# Side-chain substitutions in a minibinder against a ricin B lectin domain protein

The target is the ricin B lectin domain-containing protein from *Vairimorpha ceranae*.

Target sequence: MLLVYINFSLQFYIKHFYDNLYIGGKVDVSDYTPVEPEGITERGDFQIEYNKDGLLLIKPKFGNKTWDIGDEWTLTYWRRHGEPNQLFYFDYLGPFTYAIKNRGKCLEYNSSTKRYIASKCNYTANQRFAFIRTLDEERSRTF

Starting minibinder sequence: MSDAERLRRLLAAPEDELDALLEQVDDLEDFVEFVDAVADTVPRAQTPVLVRVELKRQERAARRR

All structures and binding effects described here are predicted by computation rather than measured in a laboratory.

## Trial 1: Asp36Val, Pro48Glu, Glu54Val, Arg57Glu

With Asp36Val, Pro48Glu, Glu54Val and Arg57Glu, predicted affinity falls far below that of the starting design, which remains the running best. In that design, binder Asp36 hydrogen-bonds to target Tyr92, Pro48 rests against target Tyr50, and Glu54 meets target Phe96, while Arg57 has no consistent partner. The variant cannot be placed reliably. A charge beside Tyr50 may be costly, but no single substitution can be blamed.

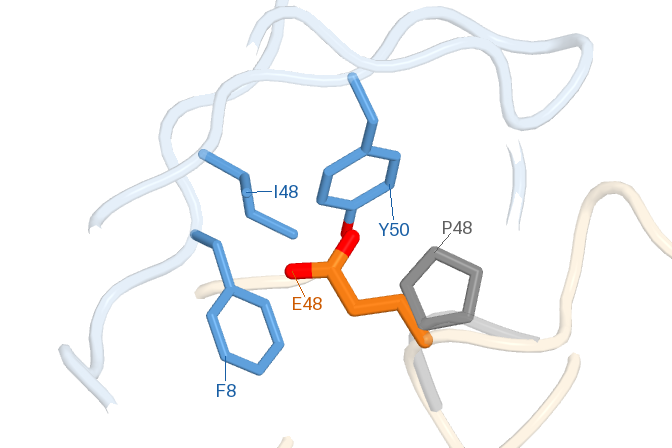
Pro48Glu overlaid on the earlier pose, with the old side chain gray, the new one orange, and target Phe8, Ile48 and Tyr50 blue. Throughout, dashed lines are the polar contacts of just the one model drawn; some don't hold up in repeat predictions, and the text doesn't count them.

## Trial 2: Glu15Tyr, Pro48Arg, Val51Ile, Glu59Asp

The combination of Glu15Tyr, Pro48Arg, Val51Ile and Glu59Asp severely underperforms in silico, leaving no trustworthy pose. Beforehand, binder Glu15 hydrogen-bonds to target Ser9 and Tyr50, Val51 nestles among target Phe90, Tyr98 and Phe131, and Glu59 touches target Arg133. Lost hydrogen bonds, crowding or another charge at position 48 could each contribute.

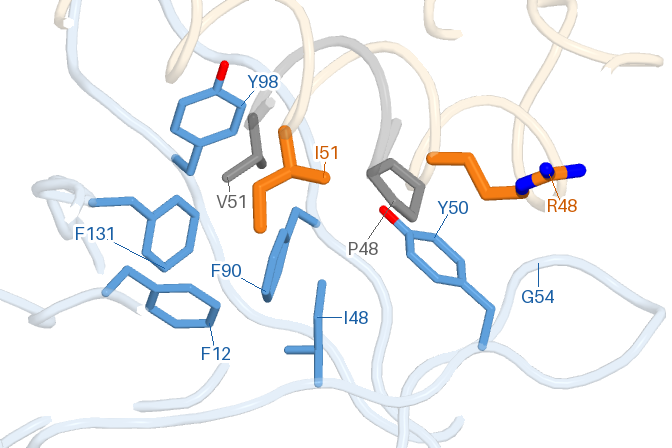
Val51Ile and Pro48Arg near target Tyr50, Phe90, Tyr98 and Phe131.

## Trial 3: Thr47Val, Arg57Tyr

Predicted affinity rises with Thr47Val and Arg57Tyr, both in helix 4, and the pair enters the running best. Binder Thr47 had hydrogen-bonded to the backbone of target Phe90; the similarly sized valine lies against target Phe90 and Tyr98, suggesting that nonpolar contact can replace that bond. Binder Tyr57 only grazes target Phe96. The pose also shifts, bringing binder Leu28 and Phe31 onto Phe96, so the gain may have several sources.

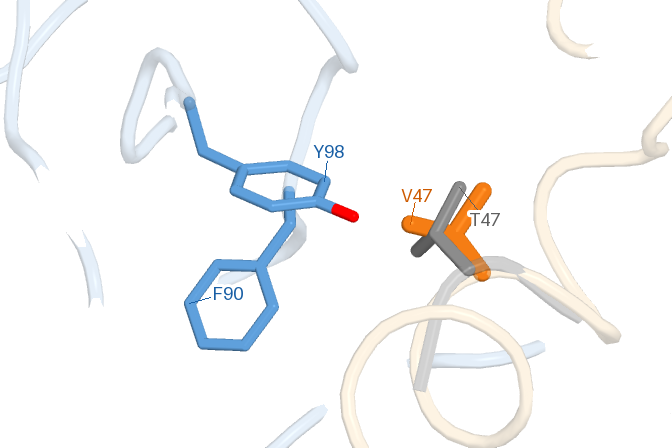
Thr47Val beside target Phe90 and Tyr98.

## Trial 4: Ala39Gly, Arg52Lys

Ala39Gly and Arg52Lys leave predicted affinity essentially unchanged and are not kept. Lysine preserves the positive charge of binder Arg52 and its contact with target Phe8. Glycine gives up most of alanine's contact with target Tyr92, which now hydrogen-bonds to the backbone of binder Val35 in place of Asp36. These small changes may offset one another.

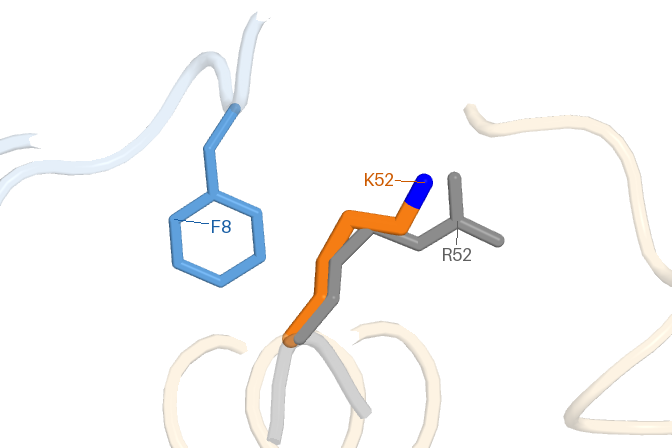
Arg52Lys next to target Phe8.

## Trial 5: Leu50Gln, Val51Thr, Arg52Tyr, Leu55Ile

Together, Leu50Gln, Val51Thr, Arg52Tyr and Leu55Ile are predicted to destabilize the complex greatly, and no dependable pose emerges. In the running best, binder Val51 sits among aromatic rings and Leu55 contacts target Phe8, Phe12 and Phe131. Adding polar groups at 50 and 51 while reshaping 52 and 55 plausibly spoils this largely hydrophobic face of helix 4.

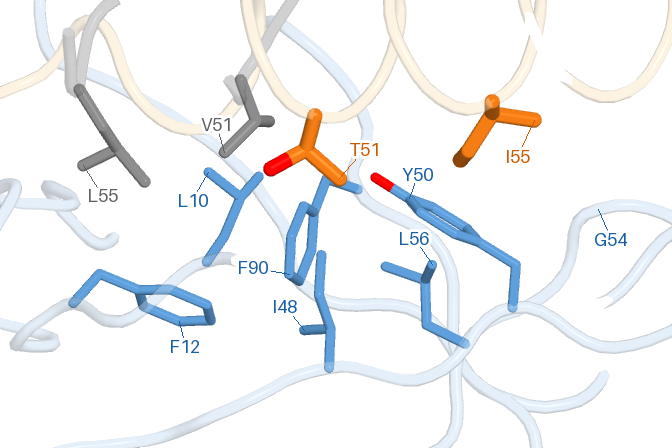
Val51Thr and Leu55Ile with target Leu10, Phe12, Tyr50 and Phe90.

## Trial 6: Arg52Asp, Glu59Lys

A variant carrying Arg52Asp and Glu59Lys is predicted to bind worse. Binder Glu59 forms a salt bridge with target Arg133, whereas lysine puts a like charge beside it, a probable penalty. Position 52 also reverses its charge and trades target Phe8 for Leu10, so it may share the cost.

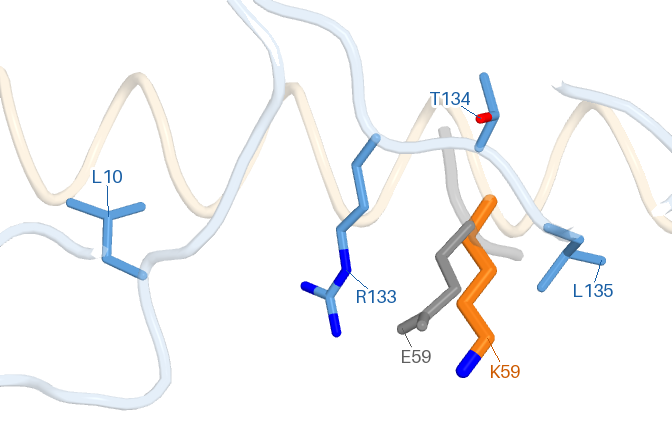
Glu59Lys with target Leu10, Arg133, Thr134 and Leu135.

## Trial 7: Leu18Arg, Asp36His

With Leu18Arg and Asp36His, the design outperforms the running best in silico and replaces it. In helix 3, aspartate's hydrogen bond to target Tyr92 gives way to histidine lying against target Tyr92, Pro95 and Phe96. A flat ring may suit this ring-rich patch. Neither residue at binder position 18 holds a steady contact in this comparison, but the substitutions are not tested separately. The binder also repositions, withdrawing its Leu28 and Phe31 from target Phe96.

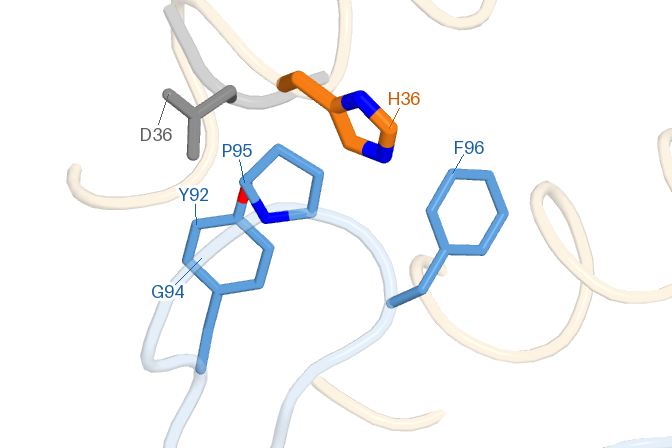
Asp36His beside target Tyr92, Gly94, Pro95 and Phe96.

## Trial 8: Glu54Ala, Ala62Phe

Predicted affinity decreases sharply with Glu54Ala and Ala62Phe. In the running best, binder Glu54 hydrogen-bonds to target Tyr98 and the backbone of Phe96, which alanine's methyl group cannot do. Binder Ala62 touches target Thr134, where phenylalanine might be too bulky. Without a reliable model of the variant complex, both explanations are tentative.

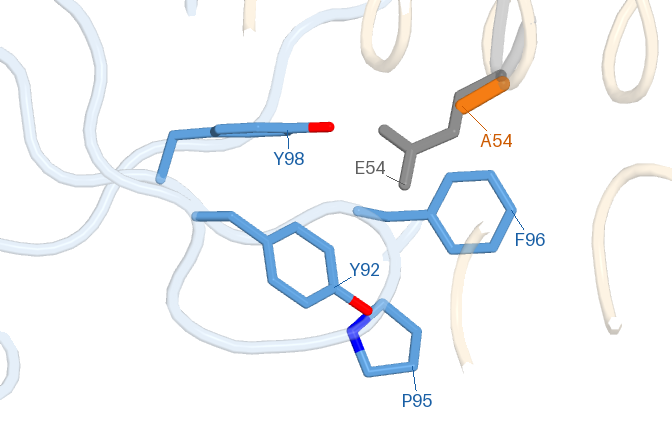
Glu54Ala superimposed on the earlier pose, near target Phe96 and Tyr98.

## Trial 9: Leu50Ile, Arg52His

Pairing Leu50Ile with Arg52His gives a design predicted to bind far worse. Binder Leu50 had contacted target Tyr92, and Arg52 target Leu10; the new pose is unresolved. Isoleucine branches closer to the backbone and favors helices less than leucine, but the contacts do not explain so large a loss.

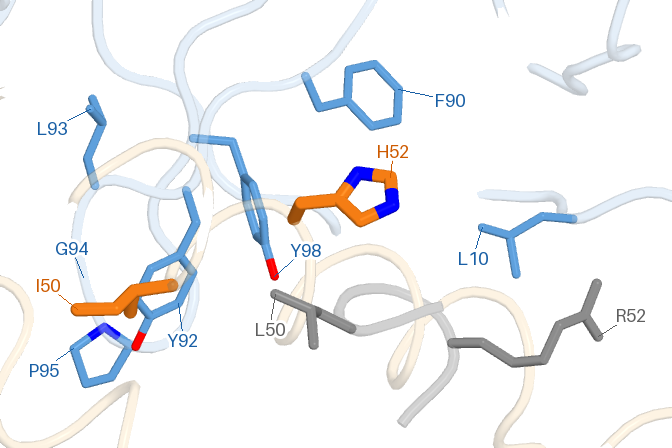
Arg52His and Leu50Ile overlaid on the earlier pose, with target Leu10, Tyr92 and Tyr98.

## Trial 10: Leu50Val, Arg52Lys, Glu54Ala, Arg65Lys

Leu50Val, Arg52Lys, Glu54Ala and Arg65Lys jointly underperform by a wide margin in silico, with no credible placement. Arg52Lys was tolerated alongside Ala39Gly, and lysine at 65 could in principle retain the salt bridge to target Asp136. Suspicion therefore falls more on shortening binder Leu50 and again removing the hydrogen-bonding group of Glu54.

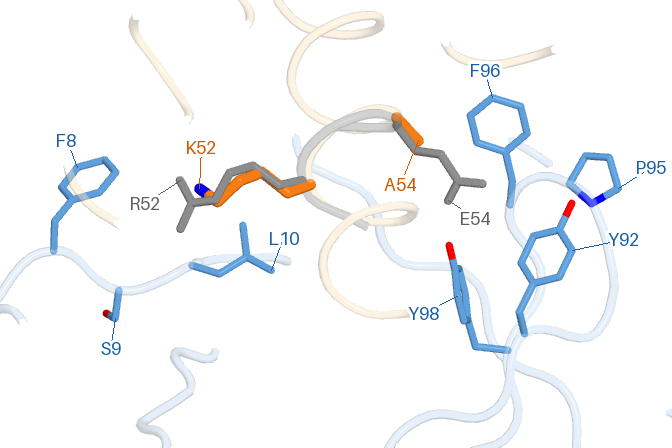
Glu54Ala and Arg52Lys on the earlier pose, with target Phe8, Leu10, Phe96 and Tyr98.

## Trial 11: Ala39Ile, Glu59Lys

Under Ala39Ile and Glu59Lys, predicted affinity falls steeply and the pose becomes uncertain. Binder Ala39 sits against target Tyr92, where there may be little room for isoleucine. Binder Glu59 now only brushes target Arg133, although lysine could still be repelled there.

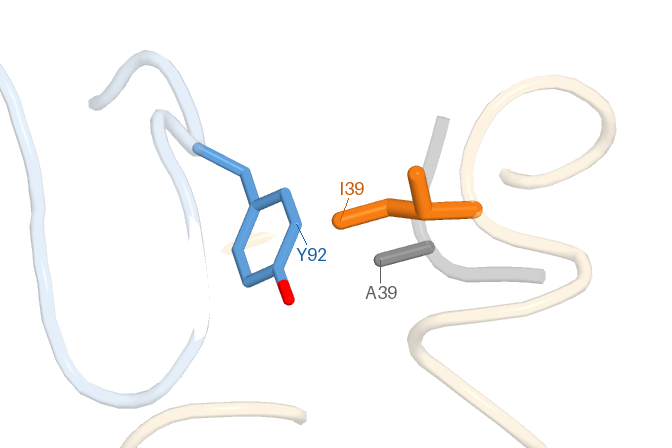
Ala39Ile superimposed on the earlier pose beside target Tyr92.

## Trial 12: Ala4Arg, Ala45Ser, Pro48Ile, Arg52Phe

Ala4Arg, Ala45Ser, Pro48Ile and Arg52Phe are predicted to stabilize the complex, and all pass into the running best. Binder Ile48 keeps proline's contacts with target Tyr50 and Phe90, leaves target Leu56, and reaches the target's Phe8 and its own Ile48. Binder Phe52 retains target Leu10 and adds Phe8. Better coverage of this hydrophobic patch is a reasonable explanation, though no substitution is isolated.

Elsewhere, binder Ser45 settles against target Asp53, and binder Glu15 gains hydrogen bonds to the side chain and backbone of target Ser9. Binder Arg4 has no lasting target contact.

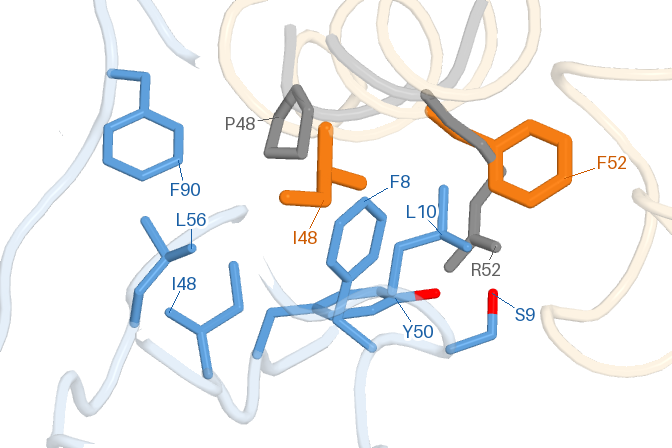
Pro48Ile and Arg52Phe among target Phe8, Leu10, Ile48, Tyr50 and Phe90.

## Trial 13: Gln58Asn, Ala61Val

Predicted affinity decreases with Gln58Asn and Ala61Val. Binder Gln58 hydrogen-bonds to the backbone of target Phe131 and Arg133. Asparagine has the same amide on a shorter arm and instead touches target Thr134, suggesting that reach matters. Binder position 61 has no regular target partner before or after.

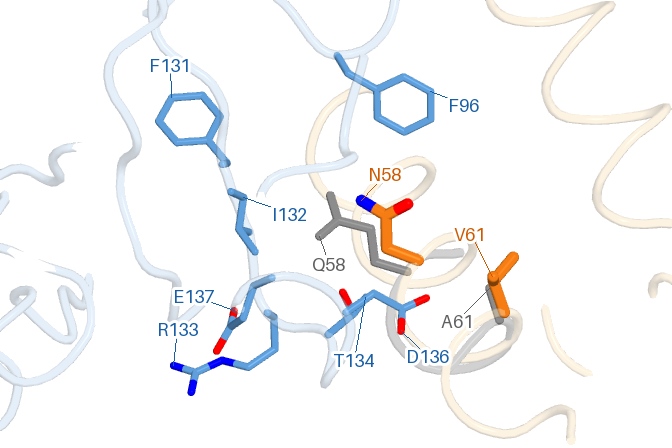
Gln58Asn and Ala61Val with target Phe131, Arg133, Thr134 and Glu137.

## Trial 14: Glu15Leu, Glu54Gln

With Glu15Leu and Glu54Gln, the design is predicted to bind much worse. In helix 2, Leu15 still touches target Ile6, Phe8 and Tyr50 but loses glutamate's hydrogen bonds to Ser9 and Tyr50. Binder Gln54 keeps the bond to target Tyr98 and switches its backbone partner from target Phe96 to Phe131. The polar loss at 15 looks the likelier cause, although both substitutions remove a negative charge.

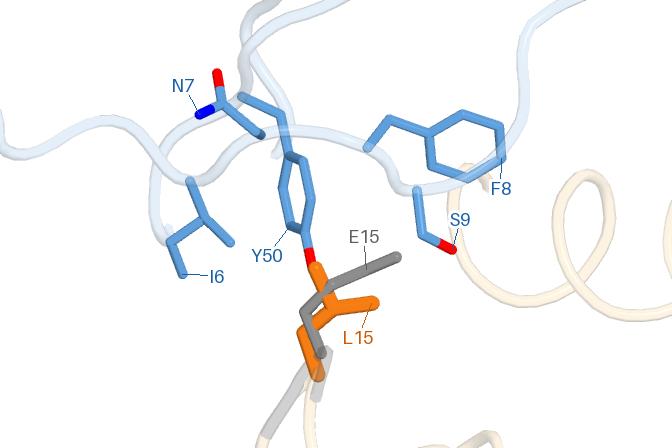
Glu15Leu near target Ile6, Phe8, Ser9 and Tyr50.

## Trial 15: Glu15Gln, Gln58Leu

The Glu15Gln and Gln58Leu variant underperforms in silico. Binder Gln15 holds on to the hydrogen bond with target Tyr50 but loses glutamate's other contacts. Binder Leu58 leans on target Phe96, and its side chain cannot bond to the target backbone. At both sites, lost hydrogen bonds offer a plausible explanation.

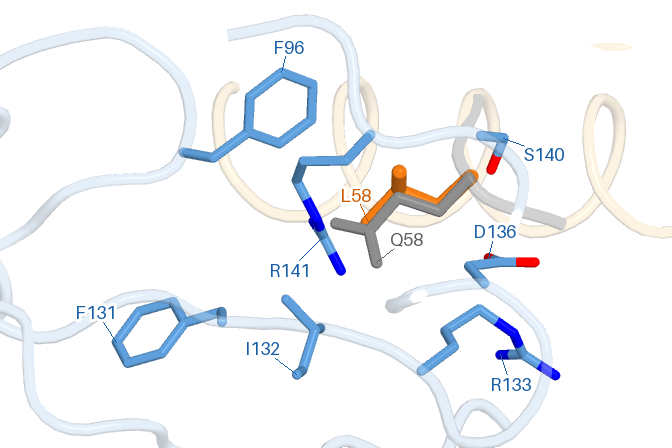
Gln58Leu with target Phe96, Phe131 and Arg133.

## Trial 16: Val32Ile, Arg44Tyr

Val32Ile and Arg44Tyr are predicted to destabilize the complex strongly, leaving its geometry in doubt. Binder Val32 only skims target Phe96. Arg44, in the loop before helix 4, contacts target Tyr89 and forms a salt bridge with target Asp91. Losing that bridge may outweigh any relief from the like charge of nearby target Lys101.

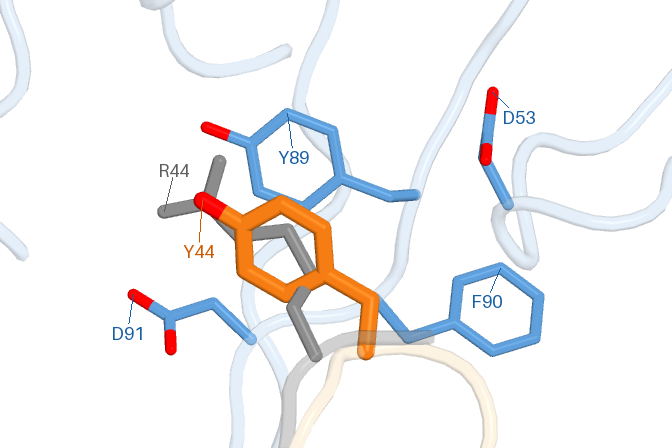
Arg44Tyr near target Asp53, Tyr89, Phe90 and Asp91.

## Trial 17: Ala39Leu, Lys56Gly

After Ala39Leu and Lys56Gly, predicted affinity falls a long way, and no convincing pose remains. Leucine again adds bulk facing target Tyr92. Glycine removes the binder side chain that lay against target Leu10 and may also loosen helix 4.

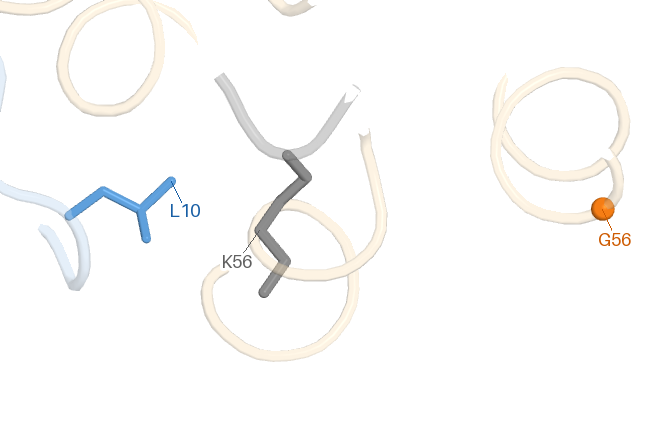
Lys56Gly overlaid on the earlier pose beside target Leu10.

## Trial 18: His36Ile, Arg65Tyr

Combining His36Ile and Arg65Tyr makes the design underperform heavily in silico. Binder Arg65 now scarcely reaches target Asp136, whereas His36 engages target Tyr92, Pro95 and Phe96. Branched isoleucine may fit that patch poorly, as may valine in trial 1, but neither variant has a reliable pose to confirm this.

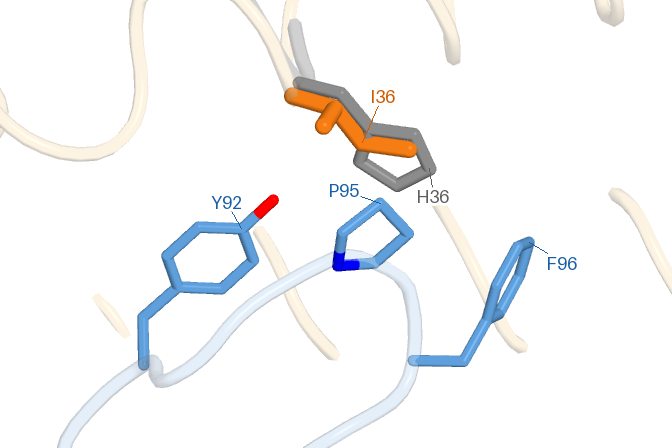
His36Ile on the earlier pose, with target Tyr92, Pro95 and Phe96.

## Trial 19: Val51Ile, Tyr57Arg

Predicted affinity decreases greatly with Val51Ile and Tyr57Arg, and the binder's placement is unclear. Binder Val51 is surrounded by target Phe8, Phe90, Tyr98 and Phe131, so even one extra carbon may crowd the site, consistent with trial 2. Arginine at 57 also removes a ring that now rests on target Phe96.

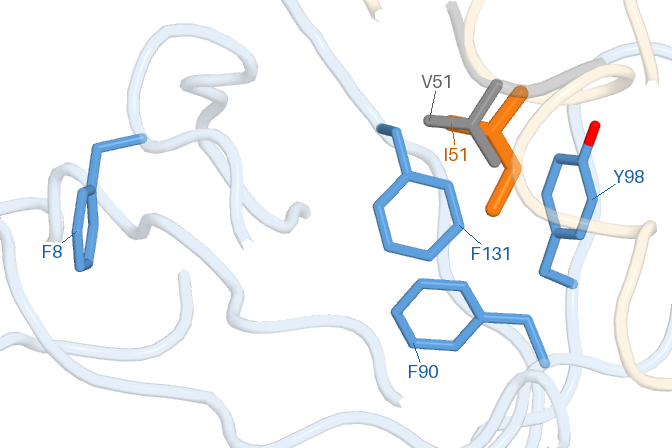
Val51Ile among target Phe8, Phe90, Tyr98 and Phe131.

## The resulting design

The overall best is the design from trial 12, which carries Ala4Arg, Leu18Arg, Asp36His, Ala45Ser, Thr47Val, Pro48Ile, Arg52Phe and Arg57Tyr. It is predicted to bind far better than the starting design. Its interface is modelled with confidence and includes a hydrogen bond from binder Arg18 to target Tyr50.

Final sequence: MSDRERLRRLLAAPEDERDALLEQVDDLEDFVEFVHAVADTVPRSQVIVLVFVELKYQERAARRR

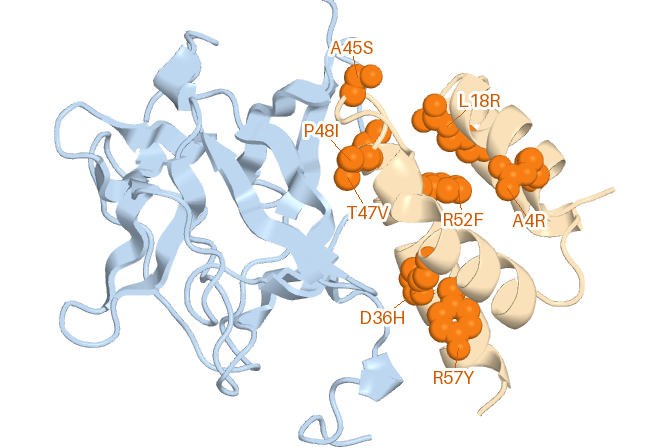
The whole final complex, with the target pale blue, the binder pale orange, and side chains that differ from the start as orange spheres.

## What this target wants from a binder

Because every trial combines substitutions, preferences at individual positions are inferences. The predictions favor a hydrophobic face on helix 4, made of Val47, Ile48, Leu50, Val51, Phe52 and Leu55, against the target's aromatic surface around Phe8, Tyr50, Phe90, Tyr92, Tyr98 and Phe131. They also favor rings at binder positions 36 and 57 beside target Phe96, and a small residue at 39 facing target Tyr92.

Around that core, the favored designs keep polar side chains of suitable length and charge: binder Glu15 for target Ser9 and Tyr50, Glu54 for target Tyr98 and the Phe96 backbone, and Gln58 for the backbone of target Phe131 and Arg133. Binder Arg44 and Glu59 supply salt bridges to target Asp91 and Arg133, respectively.

On the binder, the predictions argue against charge at 48, extra bulk at 39 or 51, branching near the backbone at 36 or 50, positive charge at 59, and shortening or stripping away the hydrogen-bonding groups at 15, 54 and 58.